Mutating an antibody against a Cronobacter DUF1311 protein

The site on this DUF1311 domain-containing protein from Cronobacter is largely helical and mixes charged, polar and greasy side chains. An antibody must cover the greasy ones while compensating any polar group it takes out of water, using loops that fit the surface without strain.

Target sequence: MGTLNDRSQRALKNAFEAKLSEINAFDFTRWWRGTQAQKDQMISTLKKNQAAWLSYRDDYCGLVTTADQGTHAFSENMLSCILNMNSEREKALLAIQPAPAE

Starting antibody Fv: VH: QVQLKESGPGLVAPSQSLSITCTVSGFSLSDAKVHWVRQPPGKGLEWLGVILQLGVAFYNSALMSRVSISKDNSKSQVFLKMKSLQTDDTAMYYCARLPDEWSYDDDDMDYWGQGTSVTVSS VL: QAVVTQESALTTSPGETVTLTCRSSTGAITDVSYVNWVQEKPDHLFTGLIGGTNTRFPGVPARFSGSLIGDKAALTITGAQTEDEAIYFCALQLFYISVFGGGTKLTVL

Modelled complex:
Amino acid sequence: MGTLNDRSQRALKNAFEAKLSEINAFDFTRWWRGTQAQKDQMISTLKKNQAAWLSYRDDYCGLVTTADQGTHAFSENMLSCILNMNSEREKALLAIQPAPAE
Amino acid sequence: QVQLKESGPGLVAPSQSLSITCTVSGFSLSDAKVHWVRQPPGKGLEWLGVILQLGVAFYNSALMSRVSISKDNSKSQVFLKMKSLQTDDTAMYYCARLPDEWSYDDDDMDYWGQGTSVTVSS
Amino acid sequence: QAVVTQESALTTSPGETVTLTCRSSTGAITDVSYVNWVQEKPDHLFTGLIGGTNTRFPGVPARFSGSLIGDKAALTITGAQTEDEAIYFCALQLFYISVFGGGTKLTVL
Repeated sequence: MGTLNDRSQRALKNAFEAKLSEINAFDFTRWWRGTQAQKDQMISTLKKNQAAWLSYRDDYCGLVTTADQGTHAFSENMLSCILNMNSEREKALLAIQPAPAE
Repeated sequence: QVQLKESGPGLVAPSQSLSITCTVSGFSLSDAKVHWVRQPPGKGLEWLGVILQLGVAFYNSALMSRVSISKDNSKSQVFLKMKSLQTDDTAMYYCARLPDEWSYDDDDMDYWGQGTSVTVSS
Repeated sequence: QAVVTQESALTTSPGETVTLTCRSSTGAITDVSYVNWVQEKPDHLFTGLIGGTNTRFPGVPARFSGSLIGDKAALTITGAQTEDEAIYFCALQLFYISVFGGGTKLTVL
């Protein structure tokens, strides 16, 4: 299961870094009364949000697998939880867009 | 400033139980995991377990029948309890805040307590 | 069940470059593995050096660097100094589980 975990972690890392790049490259003057401070705040908030989400993922998958500790199913159930959580987070990151909706 | 400090009994008789308290300052236990690690004399580091932000604990599988980790967020304390001690449980015991996987926070680094010595002897 | 393996001892001289390695029994250490390096000096003084395989923590001298070499993690000391004589541990983080290597005793003569 190491290969599946590596792919999942890389996909999440790439999705997050791609979103940071998208926001950083966006022309904030296209926002109604946009400022550099608002753009900087969006970047800072995304970084904090990602850190909080990683903590949430670990706590959640810890809860999901609490009963499995000491059994042979623990590693599989932990990995499955992490993979599912990472996949959902990648989708959530796509919803964060600097460009106004049309 | 982040600090962790262990306090334990020093000397424990074989077959008895161990309780060590880790007191933290400079951060909230609701915001960080705390790990327990020990080092037998002249040997390497052995990870004992971790308590997560919401209080779920995970343990070294070789020791999990004997180890319990809990905390009290309001007192900024983490507790290590270990039962059925033998002489090979003699070690320095540390609590530590270790870096999180894939953190994007500049302050995400190692913070170790000074350790507390536990000797298991008759 | 991961076992992390390090050289038990290495000897170097002041000014030399030395590389310590860290290998996992469960497979290759990759660019998405999370490996930390910690220095232990006399009287149980632990100082974190490297996180995330290659990120030097604040205050750590620039002569310390972390990298991947093949399927292993590596700690390189470029221009070793006598105060670098210490035991060096690598730790592989797997979510909230930390697996420590046996430690490398570095002697600087």

None of these antibodies was made or assayed; all structures and binding outcomes are computed. Antibody residues are marked heavy or light and numbered sequentially along each chain. Each trial mutates the reference, meaning the best design so far. The first reference is the starting antibody, which the prediction cannot place reliably on the target.

Trial 1. How does light F95->I, in CDR-L3, affect affinity for the target? Prediction: there is no discernible effect. An aromatic ring gives way to a smaller, branched hydrocarbon, but neither version has a dependable pose, so there are no contacts to compare. The reference stays.

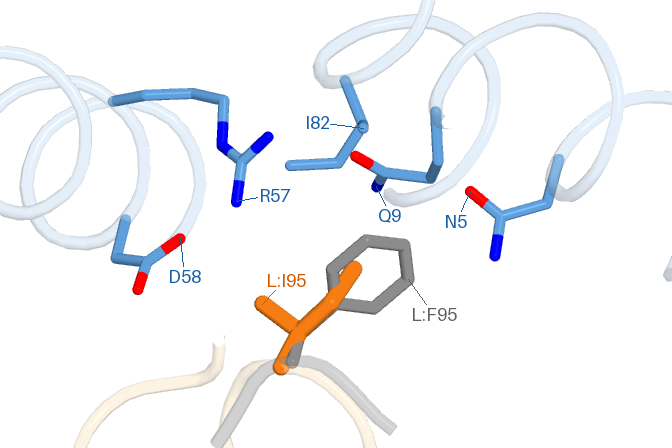
Light F95->I near target N5, Q9, D58 and I82, with the old side chain in gray, the new one in orange and target residues in blue. Only one of the repeated predictions is pictured each time, with dashes for its possible hydrogen bonds; the discussion ignores those that don't recur across predictions.

Trial 2. For binding, is heavy Q53->P, in CDR-H2, an improvement or a regression? Prediction: neither; it performs on par. Proline stiffens the loop and is modelled against target D59, whereas the glutamine had no reliable placement. That contact brings no clear benefit, and Q53 is kept.

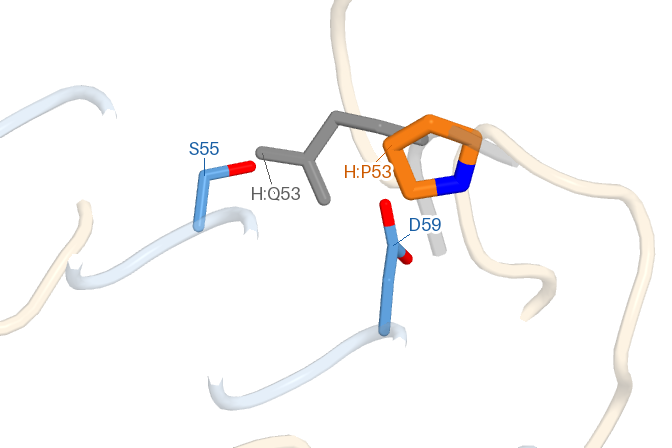
Heavy Q53->P with target S55 and D59.

Trial 3. Compared with the reference, does heavy V56->I in CDR-H2, together with heavy Y104->K in CDR-H3, improve binding? Prediction: no, binding declines. One mutation enlarges a hydrophobic side chain, and the other trades a ring for a flexible positive charge. The pose is uncertain before and after, and the loss cannot be assigned to either. Both are dropped.

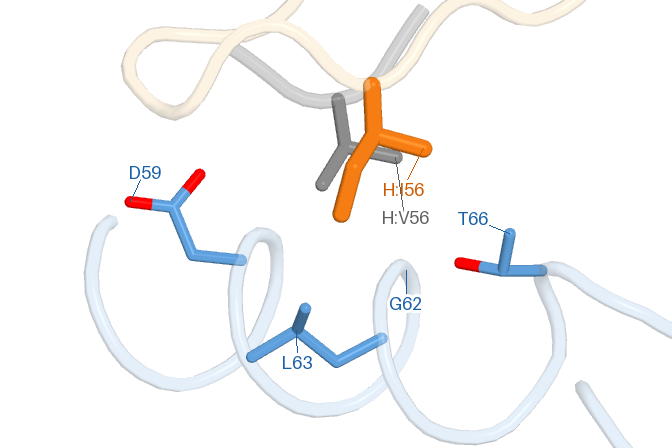
Heavy V56->I with target D59, G62, L63 and T66.

Trial 4. What does heavy Y104->W do to affinity? Prediction: nothing discernible. Tryptophan offers a broader aromatic face, but the antibody still finds no settled position, so this says little about which ring suits the site. Y104 remains.

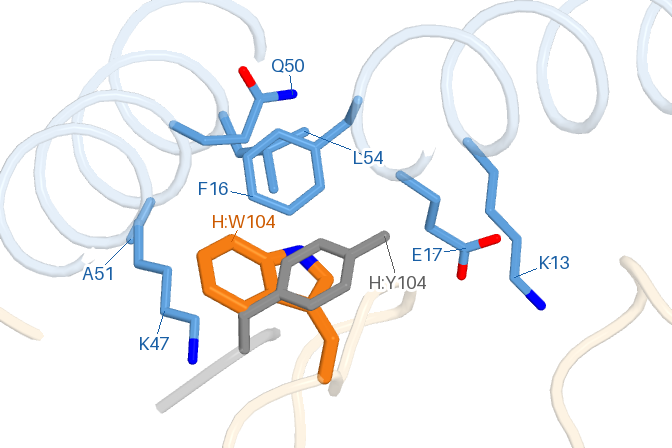
Heavy Y104->W with target K13, F16, Q50 and L54.

Trial 5. Is heavy K33->Y, in CDR-H1, a step forward or back for binding? Prediction: neither; it is about level with the reference. A positive charge becomes a neutral ring, again with no trustworthy pose in which to judge the exchange. K33 is retained.

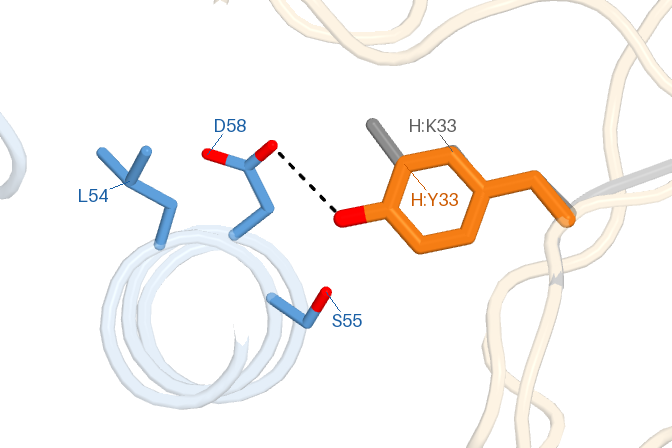
Heavy K33->Y with target L54, S55 and D58.

Trial 6. Does heavy V56->T bind better than the reference? Prediction: yes, binding improves greatly. A defined pose now appears, in which T56 hydrogen-bonds to target D59 through both backbone and side chain and rests against D59 and G62. Threonine has nearly the shape of valine, with a hydroxyl replacing a methyl. It probably gives the acidic D59 a partner without demanding more room. This design becomes the reference.

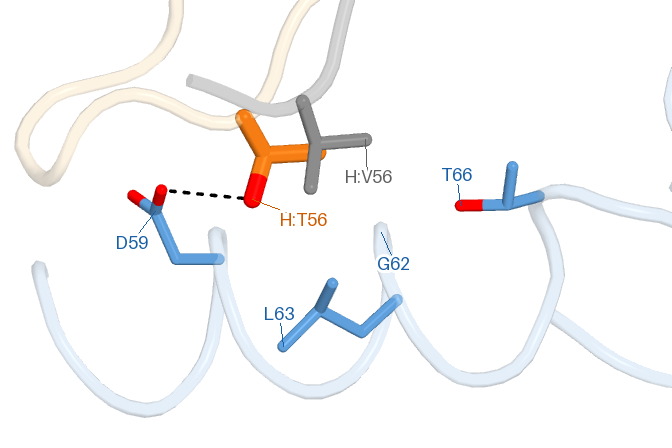
Heavy V56->T with target D59, G62, L63 and T66.

Trial 7. What is the effect of heavy L52->I, in CDR-H2, on affinity? Prediction: affinity decreases sharply. L52 lies against target D59, and with isoleucine the reliable pose disappears. The two are isomers, so shape is the likely cause: branching next to the backbone may disturb the loop as it meets D59. L52 stays.

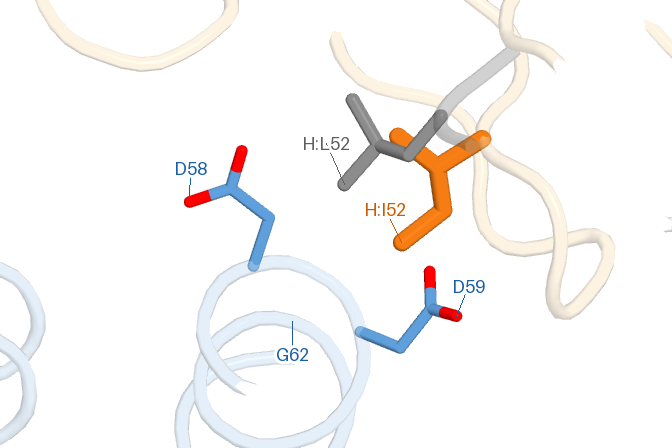
Heavy L52->I with target D58, D59 and G62.

Trial 8. In binding terms, is heavy G55->L, in CDR-H2, a gain or a loss? Prediction: a large loss. The backbone of G55 hydrogen-bonds to target D59, while the leucine variant cannot be placed with confidence. Glycine allows backbone angles that other residues resist, and this turn may need them. G55 is kept.

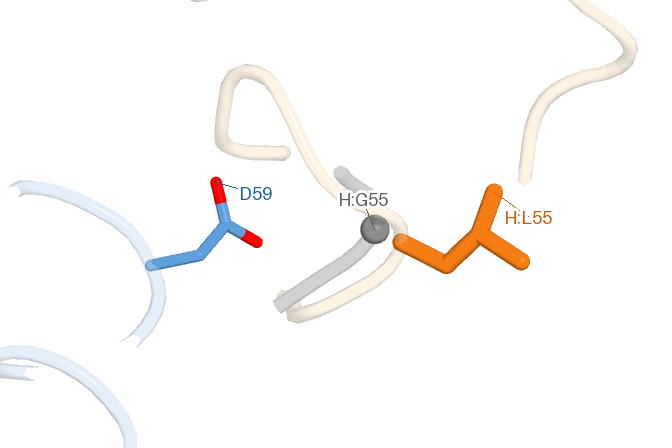
Heavy G55->L, with the variant overlaid on the earlier design's pose beside target D59.

Trial 9. Set against the reference, does light V32->H, in CDR-L1, strengthen binding? Prediction: no, binding is on a par. Valine touches target G2, whereas histidine meets target L79, and heavy W102 picks up target R10. The exchanged contacts appear to be of similar worth, suggesting some tolerance here. The reference is unchanged.

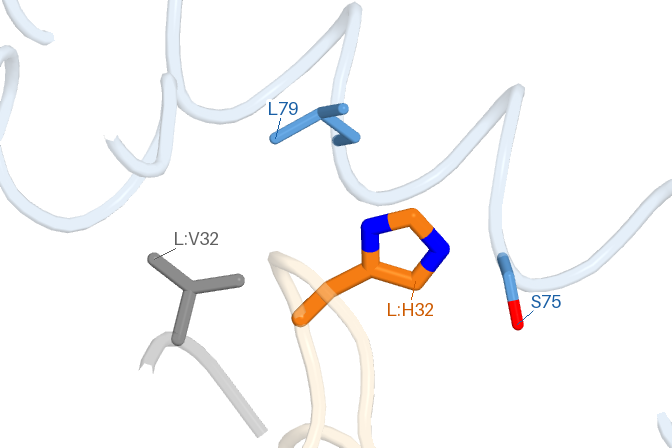
Light V32->H, with the old antibody overlaid on the new pose near target S75 and L79.

Trial 10. How does affinity respond to heavy T56->H? Prediction: it falls steeply. Threonine hydrogen-bonds to target D59 and sits close to G62; histidine leaves no dependable pose. Histidine can also donate a hydrogen bond, but its ring is probably too bulky to do so this near the helix. T56 remains.

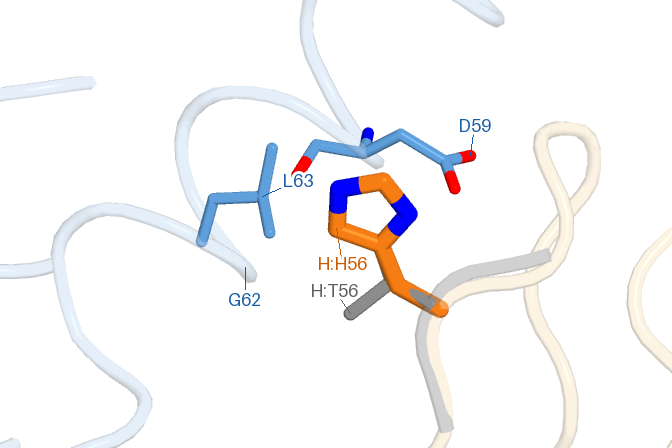
Heavy T56->H, with the variant overlaid on the earlier design's pose near target D59, G62 and L63.

Trial 11. Is heavy L52->D, combined with light L94->V in CDR-L3, an improvement or a regression in binding? Prediction: a severe regression. In the reference, heavy L52 contacts target D59 and light L94 contacts target F74; the variant has no reliable pose. Aspartate beside D59 could be repelled, and the shorter valine could lose F74, but their effects cannot be separated. Neither is carried forward.

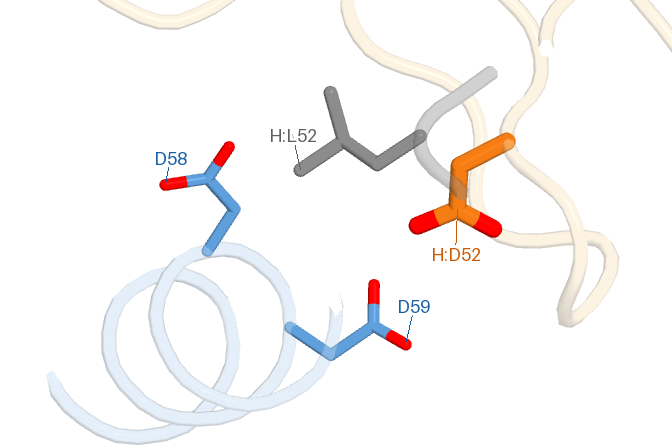
Heavy L52->D with target D58 and D59.

Trial 12. Relative to the reference, does heavy W102->Y, in CDR-H3, improve binding? Prediction: yes, binding improves. Like tryptophan, tyrosine hydrogen-bonds to target D6 and lies against D6 and Q9. Elsewhere, heavy Y104 loses its hydrogen bond to the backbone of target K13, and light Y34 loses its bond to D6. The smaller ring may fit more comfortably, but the contacts do not explain the gain. Y102 enters the reference.

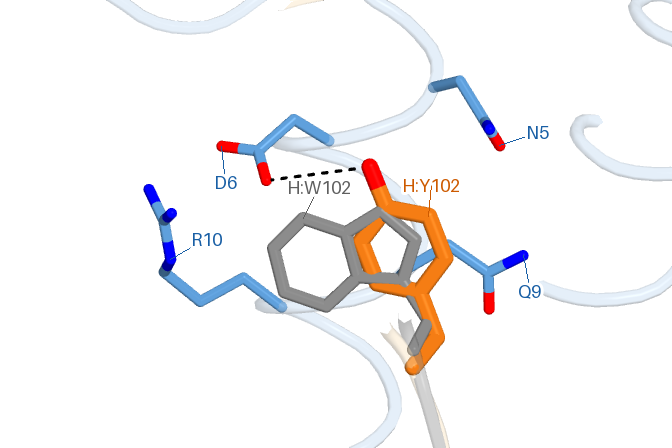
Heavy W102->Y with target N5, D6, Q9 and R10.

Trial 13. What do heavy Y59->H in CDR-H2 and light Y96->M in CDR-L3 together do to affinity? Prediction: affinity decreases. Heavy Y59 makes a backbone hydrogen bond to target Q69, which histidine only grazes. Light M96 still touches target D58 and M78 but lacks the tyrosine's hydrogen bond to D58. The pose also moves: heavy K33 loses its salt bridge to D58, heavy G55 its bond to D59, and heavy Q53 its contact with S55. New contacts from light T30, light D31 and heavy Y102 to target D6, R10 and L54, respectively, apparently fail to compensate. Neither mutation can be singled out, and both are dropped.

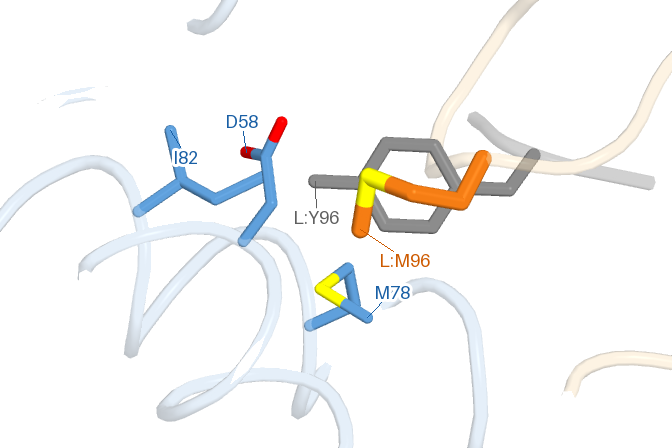
Light Y96->M with target D58, M78 and I82.

Trial 14. For binding, does heavy L52->F count as an advance or a setback? Prediction: a major setback. The ring reaches target D58 as well as D59, but heavy G55 loses its backbone bond to D59. Heavy Y102 also stops packing against target D6, and light F95 against S75. The added bulk seems to prop the interface apart. With the isoleucine result, this suggests a space closely fitted to leucine, which stays.

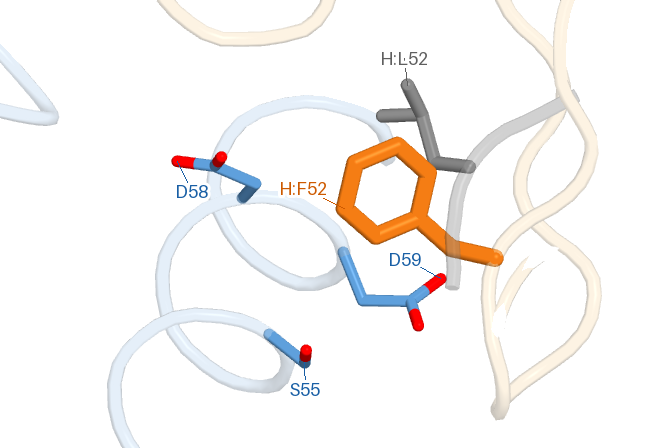
Heavy L52->F with target S55, D58 and D59.

Trial 15. Does heavy Q53->P improve binding over the present reference? Prediction: no, binding declines sharply. Q53 touches target S55 and hydrogen-bonds to D58 and, through its backbone, to D59. Proline merely rests on D59. The pose shifts, breaking the backbone bonds from heavy G55 and T56 to D59 and the bond from heavy Y102 to D6, although heavy M64, Y102 and Y104 gain contacts with target G70, L54 and K47. Proline's rigid backbone probably distorts the loop. In trial 2 the same mutation was neutral, perhaps because there was no settled interface to spoil. It is not adopted.

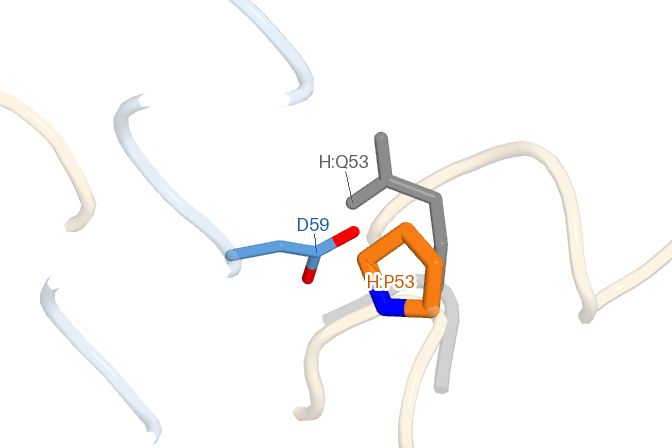
Heavy Q53->P, with the old antibody overlaid on the new pose beside target D59.

Trial 16. How does heavy F58->L, in CDR-H2, change affinity? Prediction: affinity increases. Phenylalanine contacts target G62, Q69 and F74, while leucine in this model keeps only Q69. A smaller, more flexible side chain may ease crowding, though the contacts alone do not account for the improvement. L58 joins the reference.

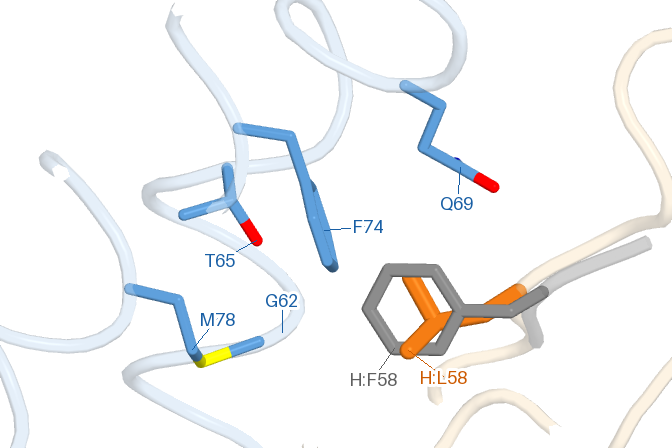
Heavy F58->L with target G62, Q69, F74 and M78.

Trial 17. Is heavy T56->N better or worse for binding? Prediction: much worse. The threonine's grip on target D59 and G62 gives way to an uncertain pose. Asparagine is fairly small and can donate hydrogen bonds, so polarity is evidently not enough. Taken with valine and histidine, it suggests a need for both threonine's branched shape and its hydroxyl. T56 is kept.

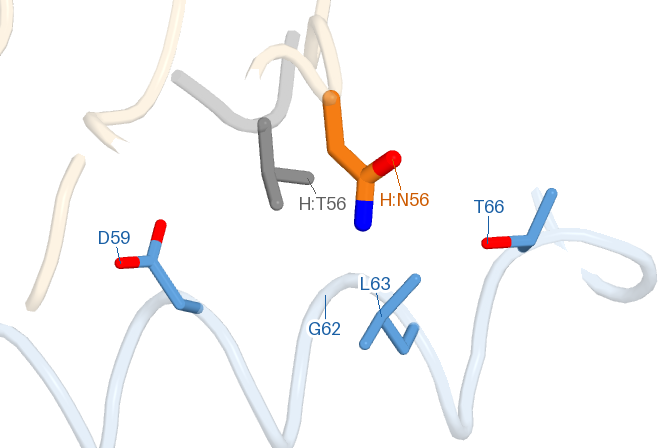
Heavy T56->N with target D59, G62, L63 and T66.

Trial 18. Compared with the reference, does heavy Q53->V with light Y96->F improve binding? Prediction: yes, binding improves. Heavy V53 keeps the contact with target S55 but gives up the hydrogen bonds to D58 and D59. Light F96 still lies against D58 and M78, without a hydroxyl to bond to D58. Heavy L54 gains a contact with target Y56. Burying polar groups has a cost, which the lost bonds may not have repaid, but neither mutation can be credited alone. Both are carried forward.

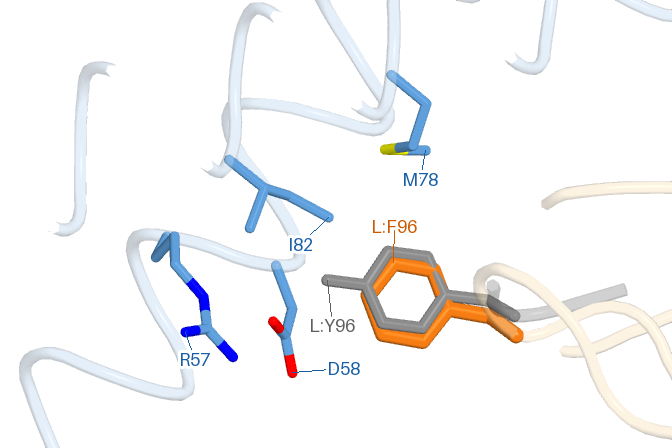
Light Y96->F with target R57, D58, M78 and I82.

The best design overall carries heavy Q53->V, V56->T, F58->L and W102->Y, plus light Y96->F. It has a confidently modelled interface and is predicted to bind far better than the starting antibody.

Final sequence: VH: QVQLKESGPGLVAPSQSLSITCTVSGFSLSDAKVHWVRQPPGKGLEWLGVILVLGTALYNSALMSRVSISKDNSKSQVFLKMKSLQTDDTAMYYCARLPDEYSYDDDDMDYWGQGTSVTVSS VL: QAVVTQESALTTSPGETVTLTCRSSTGAITDVSYVNWVQEKPDHLFTGLIGGTNTRFPGVPARFSGSLIGDKAALTITGAQTEDEAIYFCALQLFFISVFGGGTKLTVL

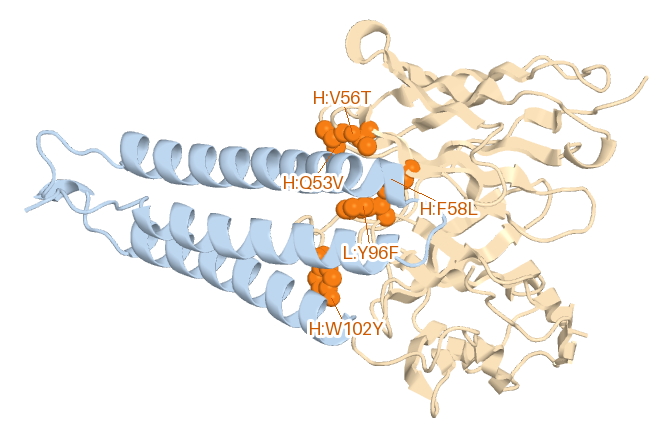
The whole final complex, with the target in pale blue, the antibody in pale orange and side chains that differ from the start as orange spheres.

The predictions favor an antibody built around target D59, which CDR-H2 holds through the backbones of heavy L54, G55 and T56 and the T56 hydroxyl. That loop does best with leucine at heavy 52, glycine at 55, threonine at 56 and leucine rather than phenylalanine at 58, near target Q69 and F74. Heavy Y102, preferred over tryptophan, supplies a ring and a hydrogen bond at target D6.

In the final model, heavy K33 pairs with target D58, and the heavy Y59 backbone bonds to Q69. Heavy Y104 covers target K13, F16 and L54, while light F95, F96 and I97 cover the greasy patch of target M1, F74, M78, L79 and I82. These roles rest mainly on the modelled structure. Nonpolar side chains at heavy 53 and light 96 are favored as the valine and phenylalanine pair.

The predictions argue against proline at heavy 53, branching near the backbone or extra bulk at heavy 52, a large side chain at heavy 55, and swapping heavy T56 for another polar residue. Above all, they disfavor mutations that add contacts while loosening the backbone's hold on target D59.